The starting design is a nanobody directed at a RelE family toxin, from a type II toxin-antitoxin system of an uncultured Campylobacter species.

Target: MRWRTEYNEQVLKELARLDKVDAKMILSSIQEFADRFSPEYEKSLMASGKIKKLKSKRNLYRLRFRVFRVIYCKENEQLKILVIRIGHRKDVYENL

Starting nanobody: EVQLVESGGGLVQAGGSLRLSCVASGIMDDDRLMAWYRQPPGNERDWVATIISRSTAYADSVKGRFTVSRDNAKNTLYLQMNSLEPEDTATYYCWDVKYDIWGQGTLVTVSS

Predicted structure:
Amino acid sequence: MRWRTEYNEQVLKELARLDKVDAKMILSSIQEFADRFSPEYEKSLMASGKIKKLKSKRNLYRLRFRVFRVIYCKENEQLKILVIRIGHRKDVYENL
Amino acid sequence: EVQLVESGGGLVQAGGSLRLSCVASGIMDDDRLMAWYRQPPGNERDWVATIISRSTAYADSVKGRFTVSRDNAKNTLYLQMNSLEPEDTATYYCWDVKYDIWGQGTLVTVSS
Repeated sequence: MRWRTEYNEQVLKELARLDKVDAKMILSSIQEFADRFSPEYEKSLMASGKIKKLKSKRNLYRLRFRVFRVIYCKENEQLKILVIRIGHRKDVYENL
Repeated sequence: EVQLVESGGGLVQAGGSLRLSCVASGIMDDDRLMAWYRQPPGNERDWVATIISRSTAYADSVKGRFTVSRDNAKNTLYLQMNSLEPEDTATYYCWDVKYDIWGQGTLVTVSS
């Protein structure tokens, strides 16, 4: 079963303020991840360090891309994209 | 080759409603981020609303009054505008992230 992707409103607002080239790159990267998503794929990315389960009450995960990071959760067979951050790693955690 | 065509603009009294359409060439699907922008006379182009899949976001100035929606079978993006104010007067453009293209725009004029 293919998981659907949802985006937090704040993420969409942030994307609207980026250069269109950057917004396109970020969306394409997230969509490629979502298209391939499975428990097996997620586990392999955790093993390689690209995904880390965050210590939080909401079962949050951080996914690293080359130039940005995403915080997501899994609810009702949906991937919910909660935060995006370009650049500095520590800022991603501080906005939860 | 890839085109966006806006329509539905016009003159409307304050408090009125309009529905804008943006017809896209090519296949529209849930993975395409589409957006509405507007350019008031003599001003910069401002973001209005975004839709991807079932997720939407709105500029604070239009939240609660405007609704973005999409009909993938018709390759059409919509903007329902209610409770229009003179400050909503602008040329409205749709934007497609996949092709990074804009339509020609449709003028909305809201009279007091």

Residues are numbered sequentially along each chain, not by an antibody scheme. All structures and outcomes here come from prediction rather than experiment.

The nanobody lies across a strand and neighboring helices of the target. CDR2 covers target Y7, E9 and L12, while CDR1 reaches target R2, R4, L27 and Q31. CDR3 meets target K20, K24 and L27, and the framework contacts target E9, K13, A16 and K20. Each variant is compared with the reference, the best design up to that point. Substitutions are always in the binder.

## Variant 1: R54 and D100

R54->G with D100->K ranks lower than the starting design. In CDR2, glycine removes a positive charge near target R4 and makes no lasting contact. In CDR3, lysine grazes target K20 as aspartate did, and binder Y37 loses its hydrogen bond to K20. Placing like charges together there may outweigh any relief near R4.

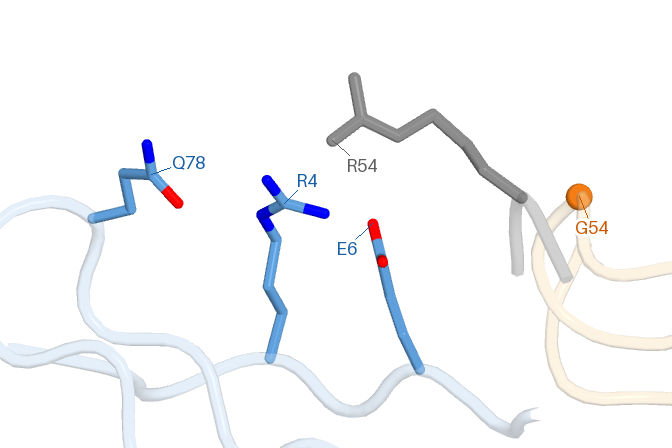
R54->G near target R4, E6 and Q78, with the old side chain gray, the new one orange and target residues blue. Here and below, any dashes link polar atoms that lie close in one sampled model; the text goes by what most predictions agree on, which may be fewer bonds.

## Variant 2: L33 and S55

L33->I with S55->W is computed to be strongly unfavorable. In the reference, L33 of CDR1 rests on target L27, while S55 of CDR2 lies against target Y7 and hydrogen-bonds to its backbone. The variant has no reliable placement. Tryptophan may be too bulky beside the strand, though isoleucine could also contribute.

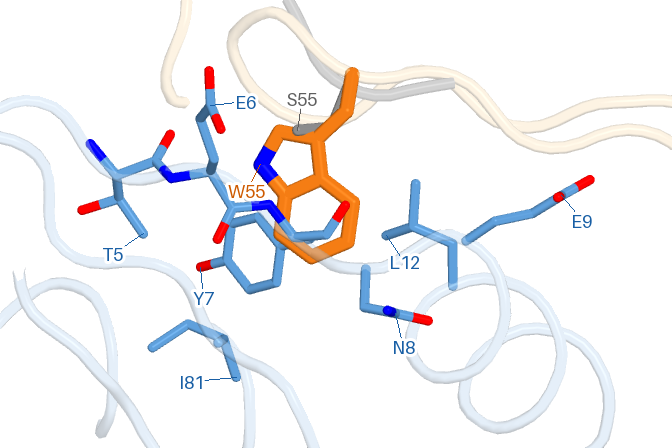
S55->W, overlaid on the reference pose, near target E6, Y7 and L12.

## Variant 3: D31 and L33

The CDR1 pair D31->N and L33->E ranks lower. Asparagine still touches target Q31 but loses the backbone hydrogen bond to it and the salt bridge with target R2. Glutamate keeps contact with target L27, putting a charge against a hydrophobic side chain. Binder S53 gains a hydrogen bond to the target T5 backbone, while binder T50 leaves target L12.

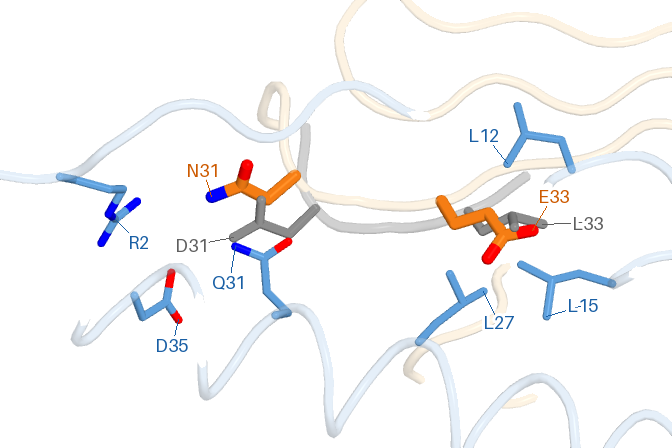
D31->N and L33->E near target R2, L27 and Q31.

## Variant 4: T50 and I52

Combining T50->S and I52->M in CDR2 ranks far lower. Serine, a methyl group smaller, gives up target L12 and only brushes target A16. Methionine keeps target Y7 and L12 and reaches L27, but binder S55 no longer packs against Y7. The longer reach seemingly fails to replace the fit of the branched side chains.

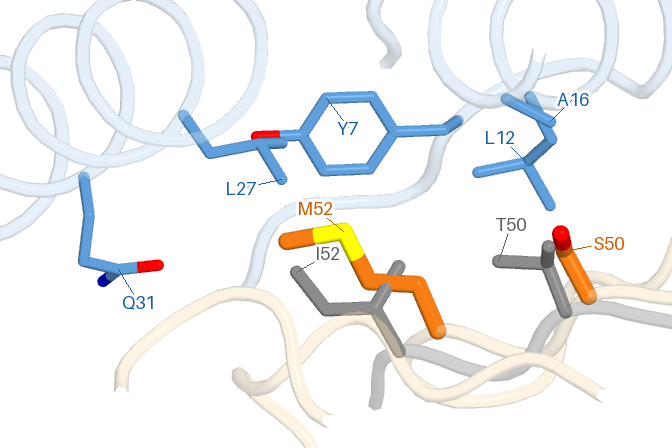
T50->S and I52->M near target Y7, L12, A16 and L27.

## Variant 5: A57

A57->Q is computed to be highly unfavorable. This CDR2 alanine sets its methyl group against target E9 and L12. With glutamine, no dependable pose emerges, which suggests little room for a longer side chain.

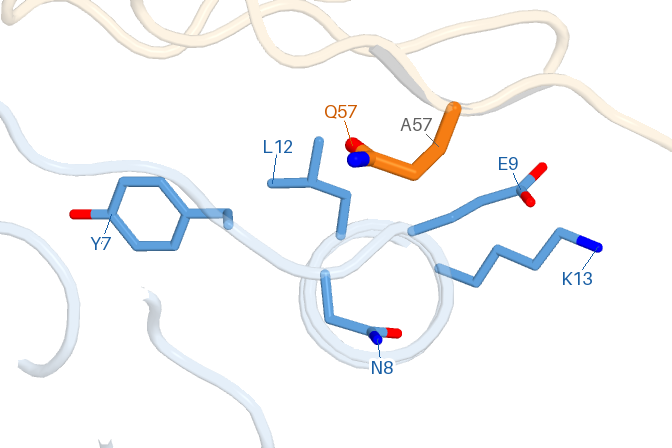
A57->Q, overlaid on the reference pose, near target E9, L12 and K13.

## Variant 6: A57

A57->I ranks much lower. A hydrophobic side chain might seem suited to target L12, yet the snug alanine contact gives way to an uncertain pose. Size, more than polarity, is the likely problem.

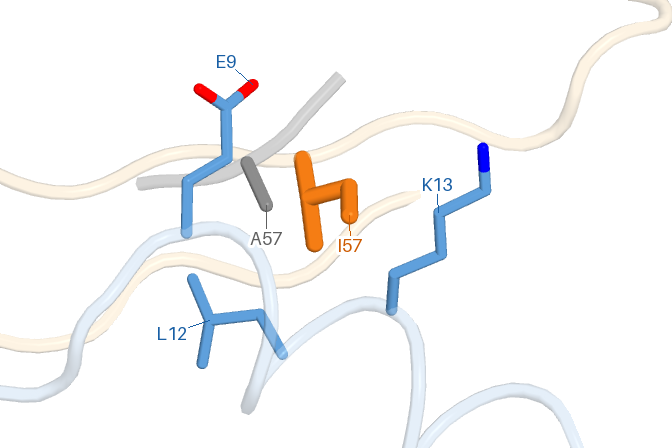
A57->I near target E9, L12 and K13.

## Variant 7: D29 and D31

Together, D29->I and D31->N rank far lower. D29 has no persistent target contact, whereas D31 pairs with target R2. The variant cannot be placed with confidence. Removing two negative charges from CDR1 may matter near the target's arginines, but their effects cannot be separated.

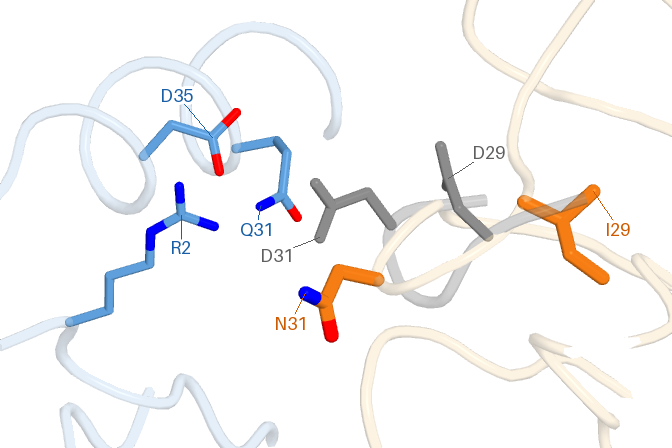
D29->I and D31->N near target R2, Q31 and D35.

## Variant 8: V97

V97->A is computed to be favorable and becomes the reference. Valine in CDR3 packs against target K24 and L27, which alanine only skims. Reduced contact does not itself explain the gain; perhaps the smaller residue lets the rest of the interface settle.

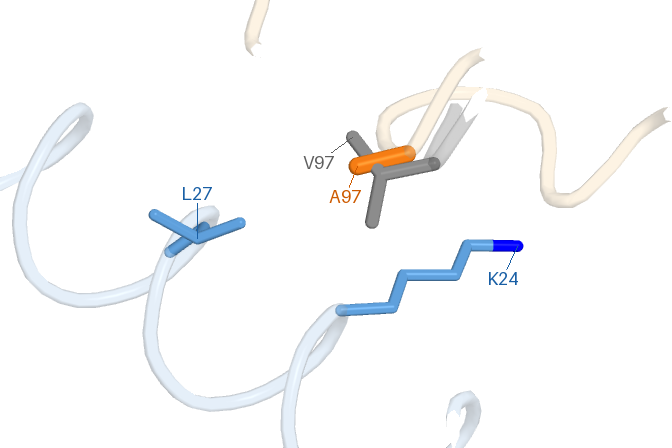
V97->A near target K24 and L27.

## Variant 9: A57

With A57->H, the design ranks far lower. Alanine sits against target L12 in the reference, and the histidine variant finds no convincing pose. A ring, too, appears to exceed the available space.

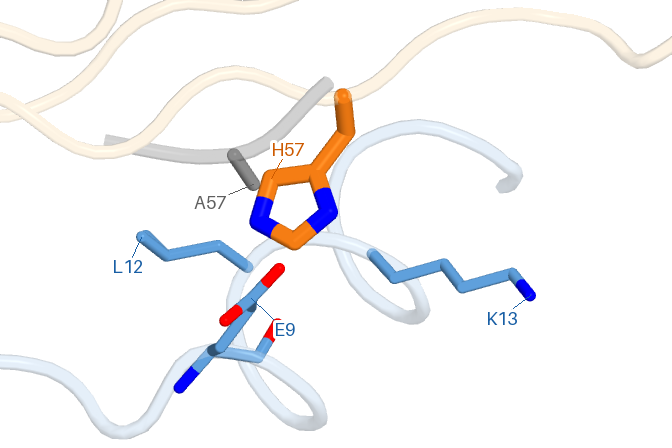
A57->H near target E9, L12 and K13.

## Variant 10: D31 and D100

D31->T with D100->P is computed to be strongly unfavorable. Threonine reduces the salt bridge with target R2 and the packing on target Q31 to glancing contacts, although it removes a like charge near target D35. Proline brushes target K24 but no longer K20, and may constrain the CDR3 backbone.

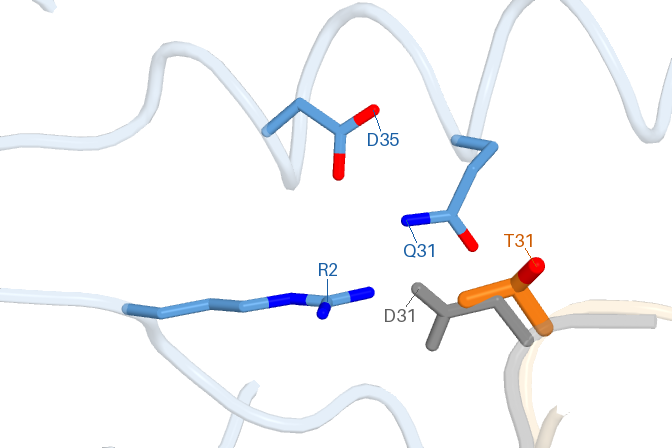
D31->T near target R2, Q31 and D35.

## Variant 11: L33 and S55

The pairing of L33->F and S55->P ranks much lower. The original contacts with target L27 and Y7 give way to an unresolved pose. Phenylalanine adds bulk, and proline has neither a hydroxyl nor a backbone NH to offer the target strand. Either could be responsible.

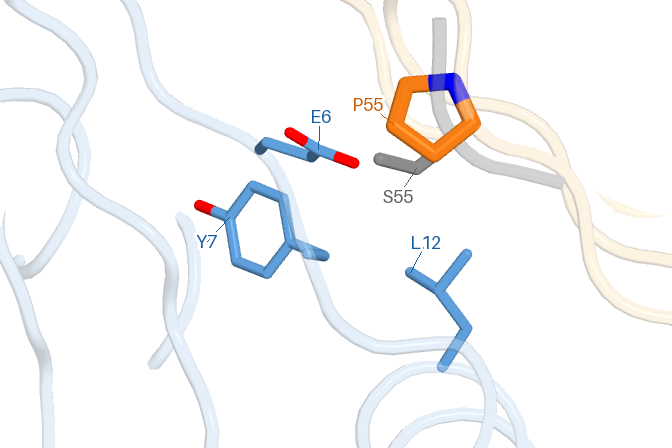
S55->P near target E6, Y7 and L12.

## Variant 12: L33 and S55

L33->D with S55->V is computed to be very unfavorable, and no trustworthy pose results. Aspartate puts a charge where leucine meets target L27, while valine puts a branched, nonpolar group where serine hydrogen-bonds to the target Y7 backbone. Both plausibly mismatch their surroundings.

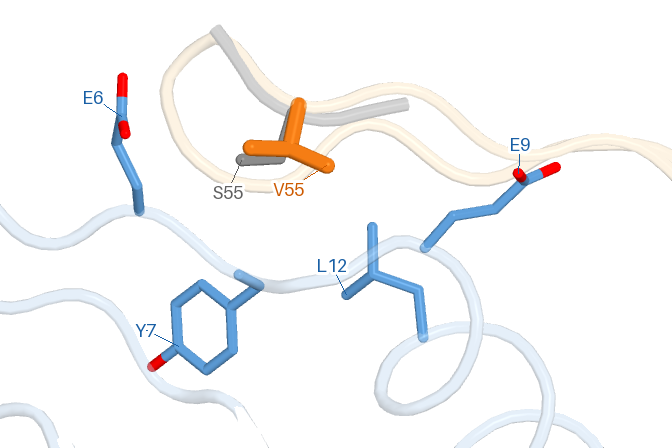
S55->V, overlaid on the reference pose, near target E6, Y7 and L12.

## Variant 13: S53 and R54

S53->N with R54->S ranks higher, and both CDR2 substitutions are carried forward. S53 only grazes target T5, whereas asparagine hydrogen-bonds to target R4, to T5 and to the T5 backbone. R54 has no stable contact in this reference, and its serine replacement lightly touches target E6. The new hydrogen bonds are a plausible cause, though neither substitution is tested alone.

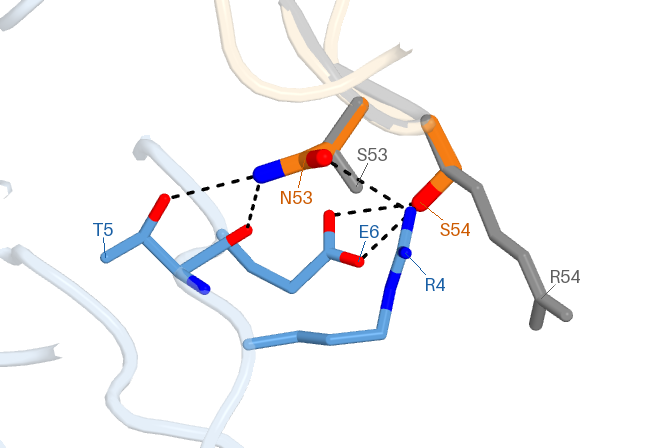
S53->N and R54->S near target R4, T5 and E6.

## Variant 14: Y58 and W95

Y58->N with W95->R ranks far lower. Position 58 in CDR2 stays in faint contact with target E9 and K13. In CDR3, tryptophan packs against target K20, which arginine hardly reaches. Binder Y37 and W102 lose their K20 contacts too, although binder D100 gains a salt bridge to it. This suggests that one ion pair cannot replace the aromatic cluster around the lysine.

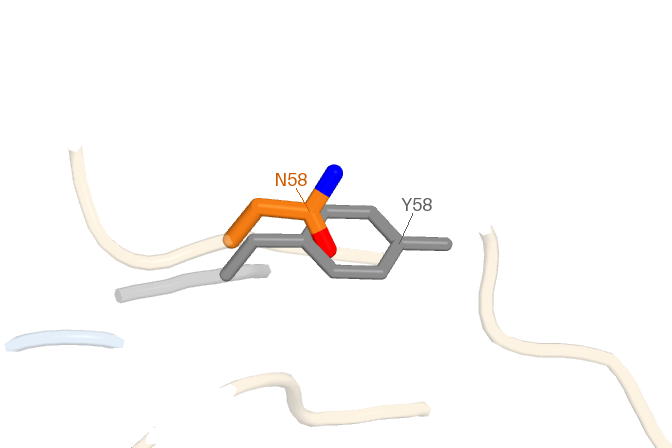
Y58->N, with no target residue close enough to be drawn.

## Variant 15: A57 and Y58

A57->Y with Y58->D is computed to be markedly unfavorable, leaving the pose undetermined. Tyrosine probably overfills the alanine's space against target E9 and L12, consistent with the other substitutions there. Aspartate may add repulsion from E9, which Y58 lightly touches.

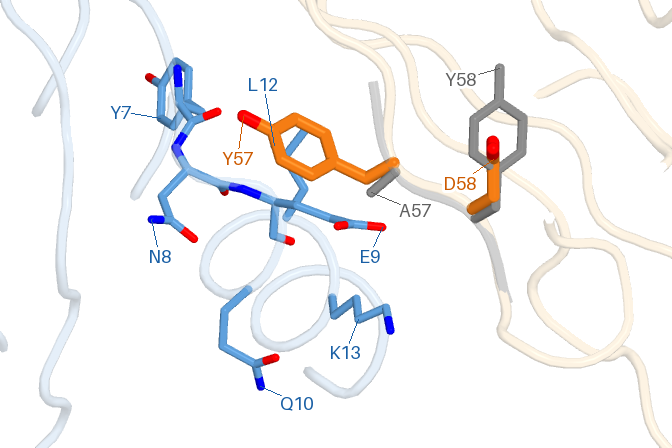
A57->Y and Y58->D, overlaid on the reference pose, near target E9, L12 and K13.

## Variant 16: D31 and S55

D31->N with S55->N ranks lower. N31 keeps its contact with target Q31 but loses the salt bridge to target R2. N55 preserves the hydrogen bond to the target Y7 backbone, yet only packs against target E6, to which serine hydrogen-bonds. Either lost polar contact could account for the drop.

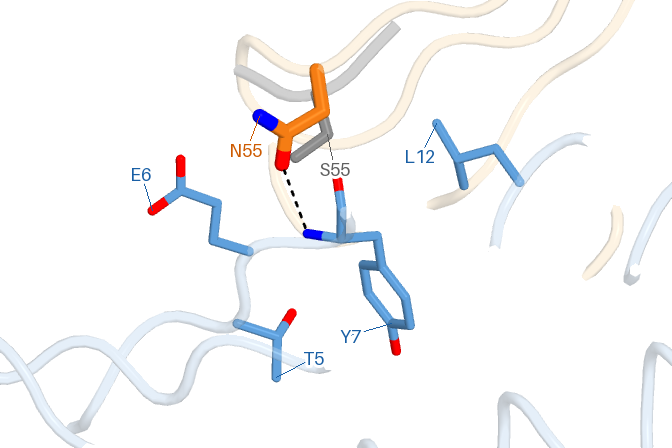
S55->N near target T5, E6 and Y7.

## Variant 17: T56 and D100

T56->I with D100->N ranks higher, and both are kept. In CDR2, threonine grazes target E9 and L12, and isoleucine only L12. Asparagine packs against target K20, which aspartate merely brushes. Binder Y37 regains a hydrogen bond to the target A16 backbone, while binder I52 loses its packing on L12. A closer fit around K20 may help, but the credit cannot be divided.

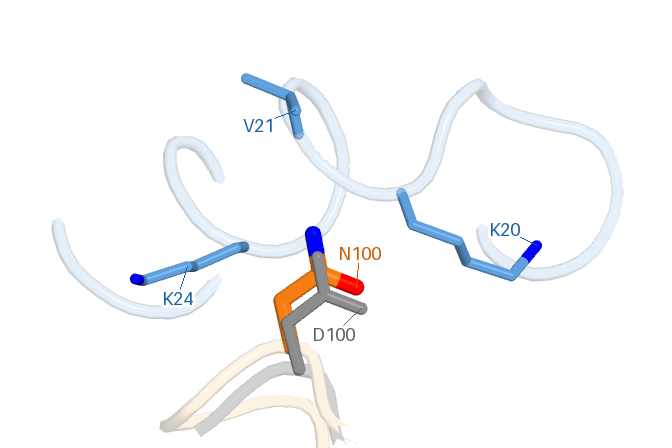
D100->N near target K20, V21 and K24.

## The resulting design

The best design overall carries S53->N, R54->S, T56->I, V97->A and D100->N. It ranks far higher than the start, and its interface is predicted with confidence.

Final nanobody: EVQLVESGGGLVQAGGSLRLSCVASGIMDDDRLMAWYRQPPGNERDWVATIINSSIAYADSVKGRFTVSRDNAKNTLYLQMNSLEPEDTATYYCWDAKYNIWGQGTLVTVSS

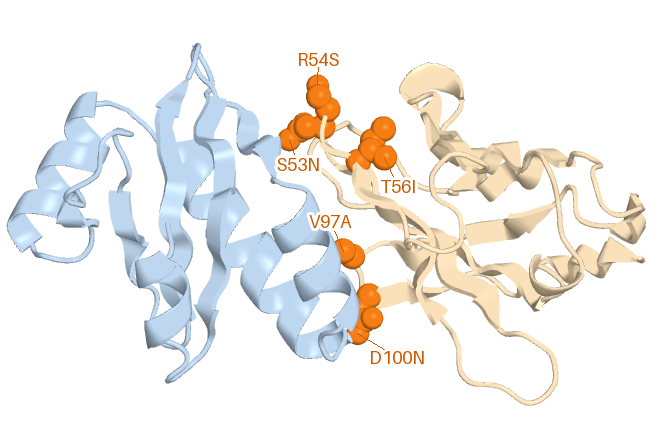
The final complex, with the target pale blue, the binder pale orange and side chains that differ from the start shown as orange spheres.

## What this target wants

Along the target strand from R4 to Y7, the predictions favor small polar side chains at binder positions 53 to 55, with N53 and S55 supplying side-chain hydrogen bonds. The target's Y7, L12 and L27 are met by compact, uncharged residues: binder I52, T50 and L33. Position 57, against target E9 and L12, favors alanine over every larger residue tried, and alanine is also preferred to valine at 97.

Around target K20, the modelled interface uses the aromatic binder residues Y37, W95 and W102, joined by neutral N100. Binder W47 covers target K13 and A16. Salt bridges link binder D31, D60 and K63 to target R2, K13 and E9, respectively, though the last two pairs are untested.

The clearest thing to avoid is bulk at position 57. With less certainty, because the substitutions come in pairs, the predictions also disfavor losing the negative charge at 31, replacing L33 or S55, changing T50 and I52 together, and placing a positive charge beside target K20.